# Reshaping a minibinder for the cement protein Gp24

A tyrosine sits in a loop of Gp24, a structural cement protein from Negativicutes, offering a broad aromatic ring for a binder to lean on. Here we compare variants of a 68-residue helical minibinder modelled against that site. The structures and the effects on binding are all computed, not measured, and may be mistaken.

Target sequence: MAQNKPFTWYADQDAVGYPGLKADTTTDVIDSLAAESGINPGDPVLRGTNADQVKAATAATDGKNVIGVAVHVHREPAESGAAYYEAGYTVPVMTFGDIYVTAGGDVAPGDAVDIAFGDDKVPVYTKSAGTNTVPNMTFLDKGAKGDVVRVRIRH

Starting binder: SSEERRREAYEVLARRGRERFGKPSEDFYEALEEFLDRYPRQLEEFDEGELFWLFRRFLAAYRARRAQ

This is the structural model for those sequences.
Amino acid sequence: MAQNKPFTWYADQDAVGYPGLKADTTTDVIDSLAAESGINPGDPVLRGTNADQVKAATAATDGKNVIGVAVHVHREPAESGAAYYEAGYTVPVMTFGDIYVTAGGDVAPGDAVDIAFGDDKVPVYTKSAGTNTVPNMTFLDKGAKGDVVRVRIRH
Amino acid sequence: SSEERRREAYEVLARRGRERFGKPSEDFYEALEEFLDRYPRQLEEFDEGELFWLFRRFLAAYRARRAQ
């Protein structure tokens, strides 16, 4: 790992994550599923009404039903509306692997994950309080509120 | 050049911000400067729509940090 070591860090400028970016640290499983409602890269997603559908989590209590995180892929032109993947679009969903998300507070490697929602209903990932823990998901990085950090998914 | 791409991205994102929000606030432009410094690779790789989507997510996080 980085390297270095005593009290210094470096080189994170070589790779800067953003919500929904696959981390190239392990093998992953990404399923293509139909969006039941608008979904953005980095969003936690649940099973939709039909077996081939997913929908974005909309509340912290959805955490226990999260099956994965929506992955960023290039689409042109990107929509200027509220959702990157509109209803009816195929959404790449990572159910196993490592992916970047936005932390909603202080997090550390090994912490269990909750979902929370900030301003404009943007989902963030927080250290779990234990009630609505996202199954099979843990933080890989130390971070503070607003940082882009990795989570590991083993759904 | 990377300076030229940064300037072009600034102008594009500022324009889209005005179109979406009217007169963007001071913190919008502060966040924009930090965004452009943090994501130079994405400035080259993303189209305008992708970049604006990413900036909006960055701006939400920026504002959340400042609200504490």

That tyrosine is the target's Y18. Each trial applies one or two swaps to the current lead, the best design so far, beginning with the starting binder.

## Y39->R/D47->E

Q: What happens when binder loop residues Y39 and D47 become arginine and glutamate?

A: Predicted affinity falls sharply. Y39 rests against target V16 and Y18 and hydrogen-bonds to the G17 backbone, while D47 lies near the like-charged target E76. The variant has no reliable bound pose. Losing the ring is a plausible cause, though neither swap is tested alone.

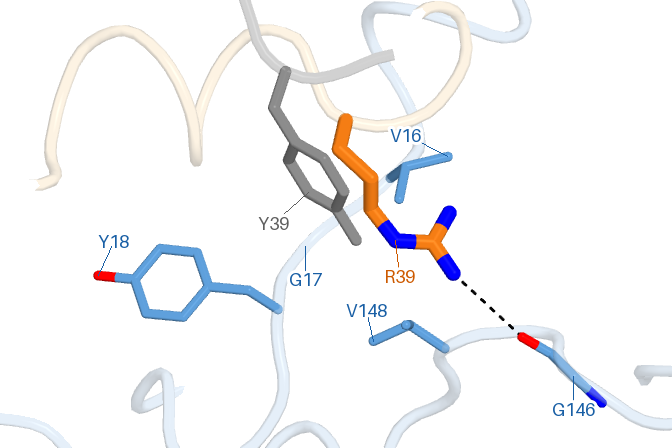
Y39->R, with the old side chain in gray, the new one in orange and target residues, including V16, G17 and Y18, in blue. The close-ups each come from a single predicted structure, whose polar contacts are dashed; the text counts only contacts that most of the models share.

## E50->V/L54->F

Q: How does a more hydrophobic helix 4 fare?

A: The pair is predicted to be strongly deleterious. Binder E50 hydrogen-bonds to target H72, H74 and Y84, and binder L54 touches target Y18. Valine cannot make those bonds and phenylalanine needs more room, either of which may explain why no convincing complex emerges.

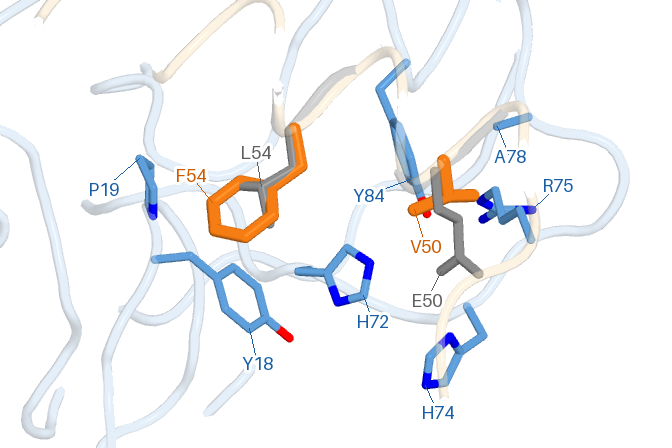
E50->V/L54->F laid onto the earlier pose, beside target Y18, H72, H74 and Y84.

## F46->I/R65->K

Q: What if loop residue F46 becomes isoleucine and R65, in helix 4, becomes lysine?

A: This is a much poorer predicted binder. F46 nestles against target Y18, H72 and H74, while R65 lies along target K145 and G146. The variant cannot be placed with confidence, perhaps because a branched side chain fits among rings less well than a flat one.

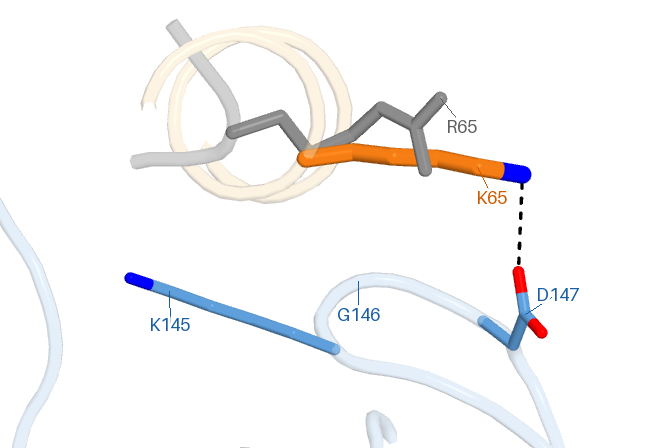
R65->K near target K145, G146 and D147.

## F46->T/W53->F

Q: What comes of shrinking both F46 and helix 4's W53?

A: The modelled interface deteriorates badly, leaving no dependable pose. W53 spans target Y18, P41, H72 and Y84. Phenylalanine offers less surface there and threonine removes the ring at binder position 46, so lost aromatic packing is a likely reason.

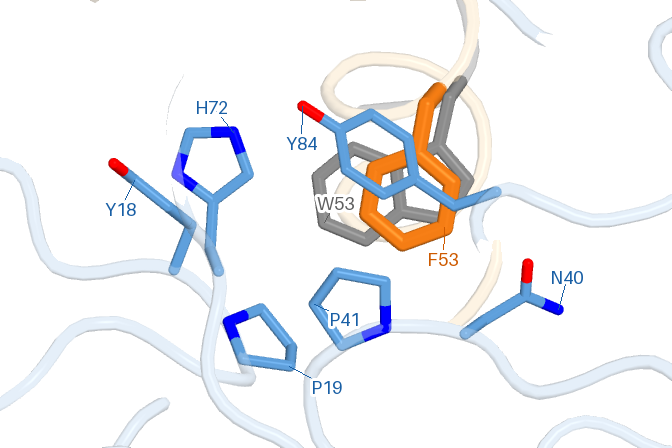
W53->F among target Y18, P41, H72 and Y84.

## W53->Y/A64->R

Q: How about tyrosine at 53, with arginine farther along helix 4?

A: These swaps are expected to reduce affinity greatly, and the binder's placement becomes uncertain. Tyrosine may not cover tryptophan's footprint. Alternatively, since A64 just grazes target K145, arginine could bring like charges together.

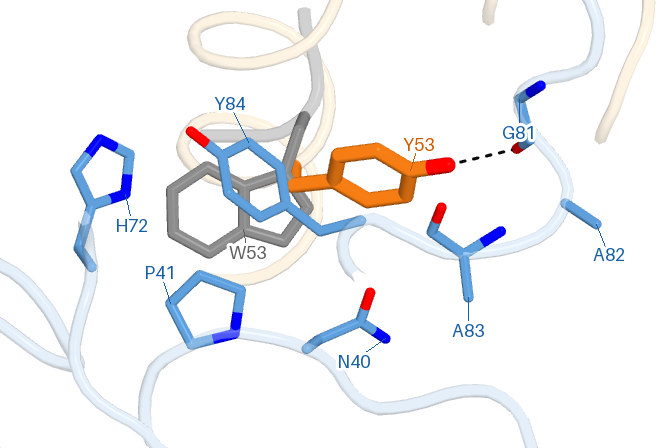
W53->Y with target N40, P41, H72 and Y84.

## R57->L/A64->G

Q: What do leucine at 57 and glycine at 64 do in helix 4?

A: Predicted affinity falls. R57 forms a salt bridge with target D43 and touches N40 and V122. Leucine meets target P19 and V122 but offers D43 no polar partner, which may be the cost. Glycine only brushes target D119 and K145 and could also loosen the helix.

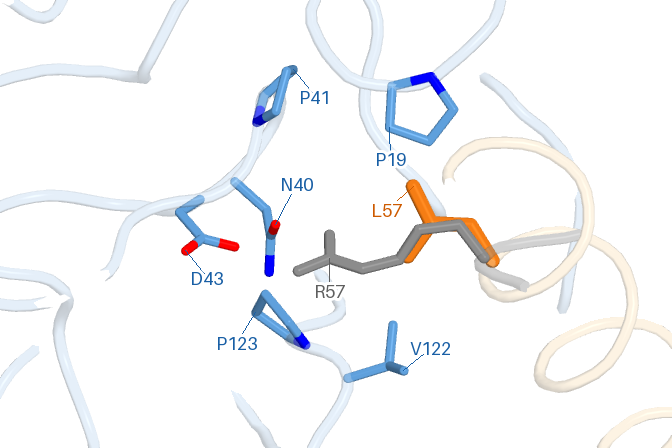
R57->L beside target P19, N40, D43 and V122.

## R57->Y

Q: And tyrosine at 57, on its own?

A: The modelled interface improves greatly. Y57 trades the salt bridge for hydrogen bonds to target N40 and D43, and lies against P19, N40, V122 and P123. It seems to suit this mixed surface by offering a ring to the nonpolar residues and a hydroxyl to the polar ones.

Elsewhere, binder R20 and F21 engage target D120, and binder W53 exchanges its contact with target Y84 for a hydrogen bond to the P41 backbone. This variant becomes the current lead.

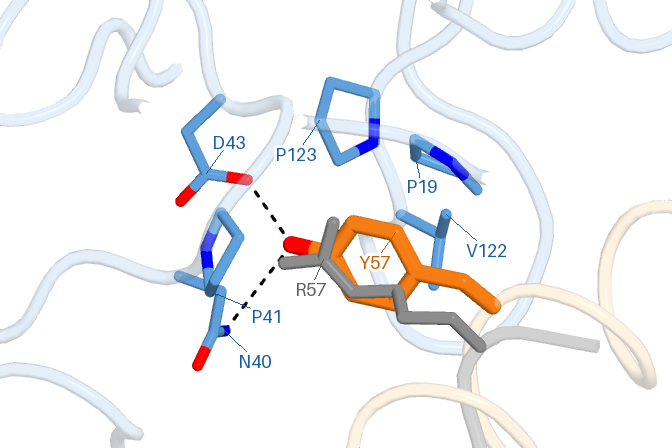
R57->Y among target P19, N40, D43, V122 and P123.

## A61->L

Q: What does a larger side chain do at position 61 of helix 4?

A: It is predicted to be highly deleterious. Leucine keeps alanine's contact with target G146 and adds T102, but binder R20 and F21 lose target D120, and W53 loses its bond to target P41. The extra bulk may shift the whole binder.

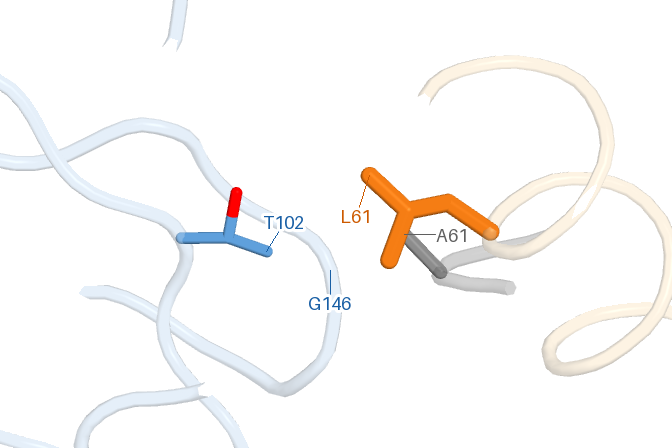
A61->L next to target T102 and G146.

## Q42->W

Q: What if Q42, in helix 3, becomes tryptophan?

A: Predicted affinity drops steeply. Glutamine sits against target Y18, whereas the tryptophan variant has no trustworthy pose. The large ring may not fit in a spot that other binder side chains already surround.

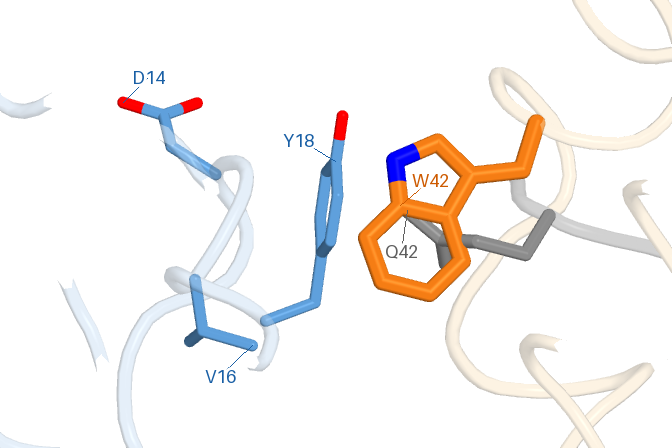
Q42->W near target D14, V16 and Y18.

## R38->F/Y39->K

Q: What happens when charge and ring change places at the end of helix 2?

A: The result is a far poorer predicted binder, with no clear docking position. Both original residues touch target V16, and Y39 also engages target G17 and Y18. A ring at 38 apparently cannot stand in for one at 39, though either swap could be responsible.

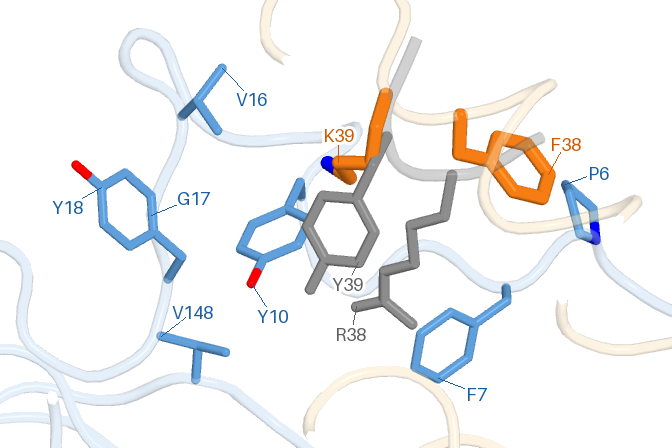
R38->F/Y39->K with target V16, G17 and Y18.

## R41->Q/E50->L

Q: How does the binder respond to neutral side chains at 41 and 50?

A: The modelled interface deteriorates severely, and no firm pose remains. R41, in helix 3, only skims target Q13 and D14. Suspicion therefore falls on position 50, where leucine, like valine, cannot hydrogen-bond to target H72, H74 or Y84.

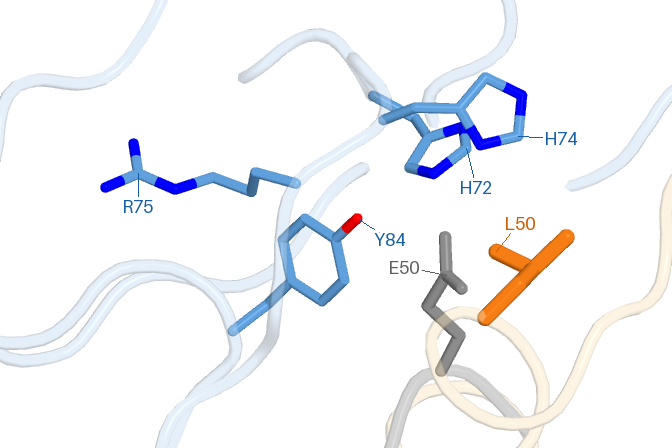
E50->L facing target H72, H74, R75 and Y84.

## Q42->W/R65->H

Q: What if tryptophan at 42 comes with histidine at 65?

A: The combination is expected to reduce affinity markedly. In the current lead, R65 hydrogen-bonds to the backbone of target G146, but the variant's contacts cannot be reliably assigned. Q42->W has that effect alone, so we learn little about histidine.

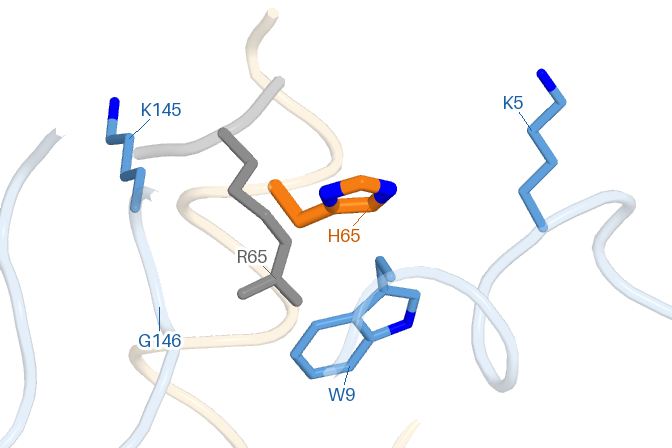
R65->H near target K145 and G146.

## D47->S/E48->D

Q: What follows from serine in the loop at 47 and a shorter acid at the start of helix 4?

A: Predicted affinity rises. D47 makes only glancing contact with target H74, R75 and P77, whereas serine hydrogen-bonds to the R75 backbone and rests on E76. Binder R15 and R16 also gain salt bridges to target E79.

Shedding a negative charge probably eases the approach to this acidic target loop. Position 48 has no lasting target contact before or after, but a contribution cannot be excluded. Both swaps join Y57 in the current lead.

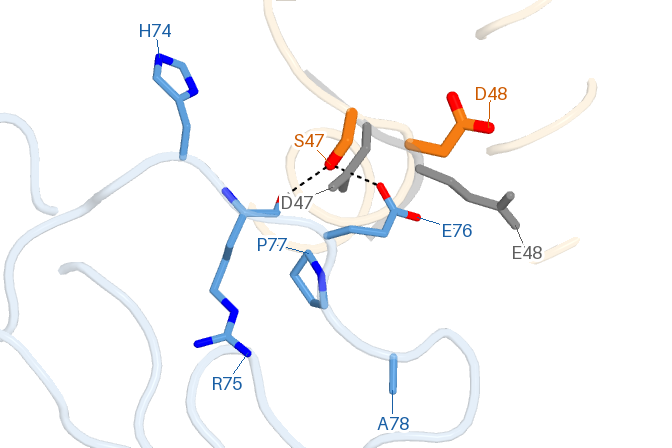
D47->S/E48->D alongside target H74, R75, E76 and P77.

## R41->F/R63->S

Q: What is the effect of replacing an arginine in each of helices 3 and 4?

A: It is predicted to be strongly deleterious. In the current lead, R41 and R63 form salt bridges with target D14 and D119, respectively. Phenylalanine finds no stable partner, and serine makes just a hydrogen bond to D119. Binder W53 also moves off target Y18 and P41, suggesting a wider disturbance.

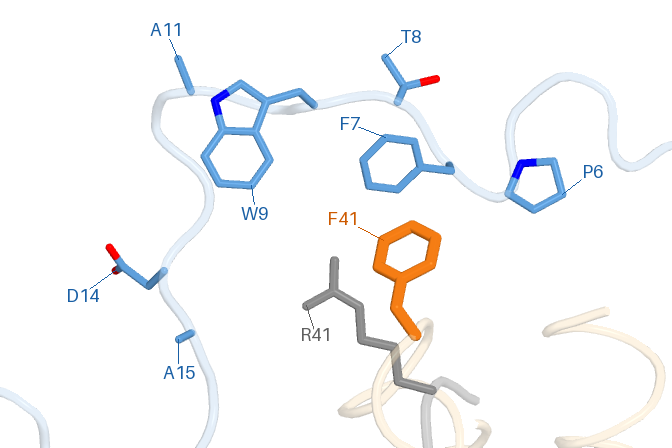
R41->F near target F7, W9 and D14.

## E45->D/L54->K

Q: How do a shorter acid in helix 3 and a lysine at 54 fare?

A: They give a poorer predicted binder. Either acid at 45 scarcely reaches target H74. Lysine keeps leucine's contact with target Y18 and adds a hydrogen bond to H72, but binder W53 leaves Y18 and binder R16 loses its salt bridge to target E79. A charge among these rings may cost more than the new bond returns.

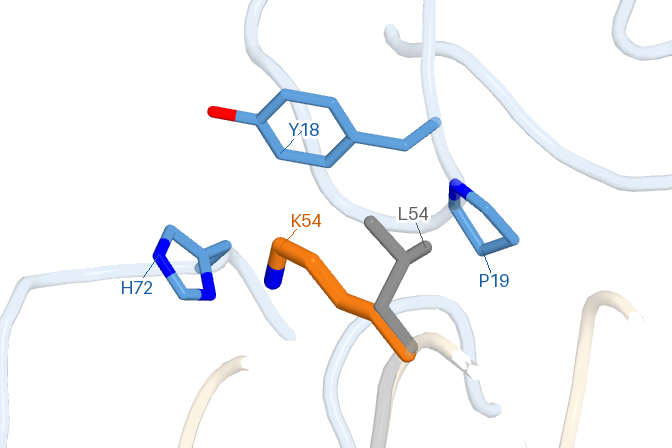
L54->K with target Y18, P19 and H72.

## R15->Q/Y39->F

Q: What if helix 1's R15 becomes glutamine and Y39 becomes phenylalanine?

A: Predicted affinity plunges, and the bound pose is unresolved. Glutamine cannot form R15's salt bridge with target E79, and phenylalanine lacks a hydroxyl for the target's G17 backbone. The starting binder docks without that bridge, which hints that the hydroxyl matters but does not prove it.

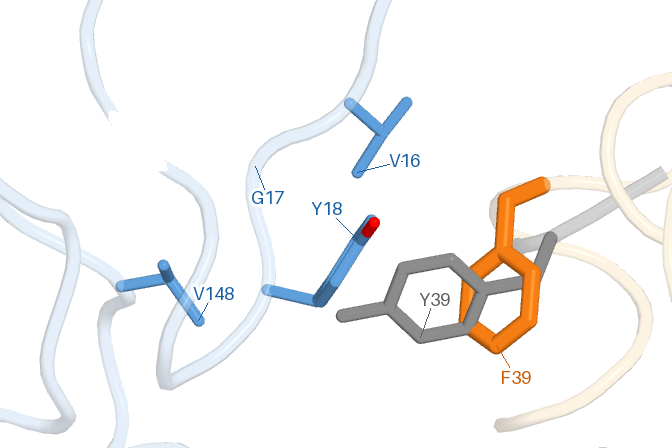
Y39->F laid onto the earlier pose, beside target V16, G17 and Y18.

## R56->H

Q: What does histidine do at position 56 of helix 4?

A: The swap is predicted to be neutral. Arginine's salt bridge to target D120 gives way to packing against V122. Binder R20 and F21 also lose D120, while R20 gains a bond to the target's G81 backbone and W53 reaches target P77 and A82. Gains and losses seem to cancel, and the current lead keeps R56.

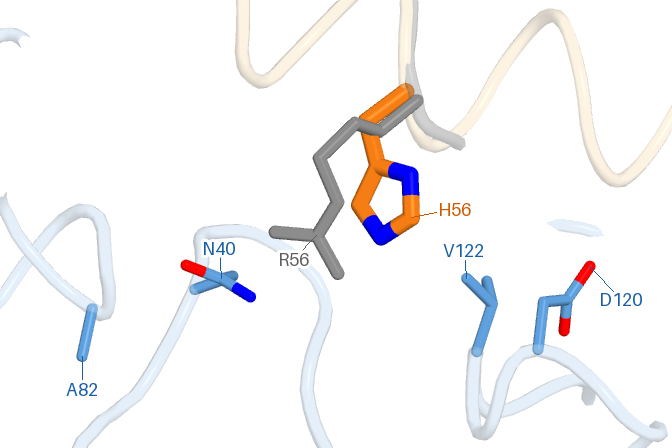
R56->H near target D120 and V122.

## The resulting design

The best design carries D47->S/E48->D/R57->Y and is a far better predicted binder than the start, with a confidently modelled interface.

Final binder: SSEERRREAYEVLARRGRERFGKPSEDFYEALEEFLDRYPRQLEEFSDGELFWLFRYFLAAYRARRAQ

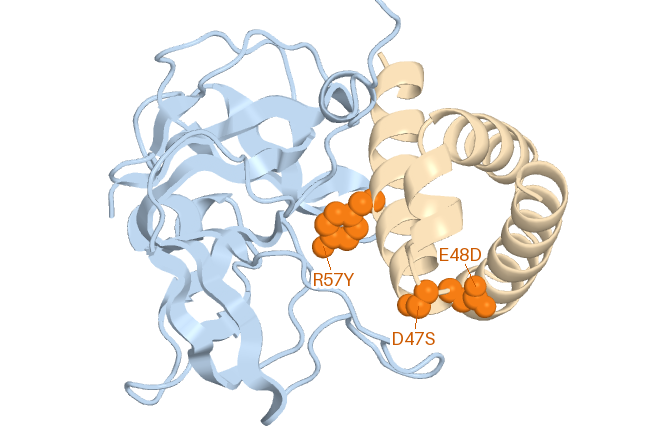
The whole final complex, with the target in pale blue, the binder in pale orange and side chains that differ from the start as orange spheres.

## What Gp24 wants from a binder

The predictions favor a close-fitting cluster of binder Y39, F46, W53 and L54 around target Y18, with binder E50 hydrogen-bonding to target H72, H74 and Y84. These positions change only in paired swaps, so their individual importance is inferred.

The clearest single preference is at binder position 57, where tyrosine combines nonpolar packing with hydrogen bonds to target N40 and D43. At the rim, the models favor a small, neutral, polar residue at 47, tested together with aspartate at 48. Binder arginines at 15, 16, 41 and 63 complement target E79, D14 and D119, while position 56 accepts arginine or histidine.

The predictions argue against extra bulk at binder positions 42 and 61 and, less directly, against a hydrophobic residue at 50, a charge at 54 or trimming the aromatic side chains. A new local contact needs weighing against whatever the rest of the interface gives up.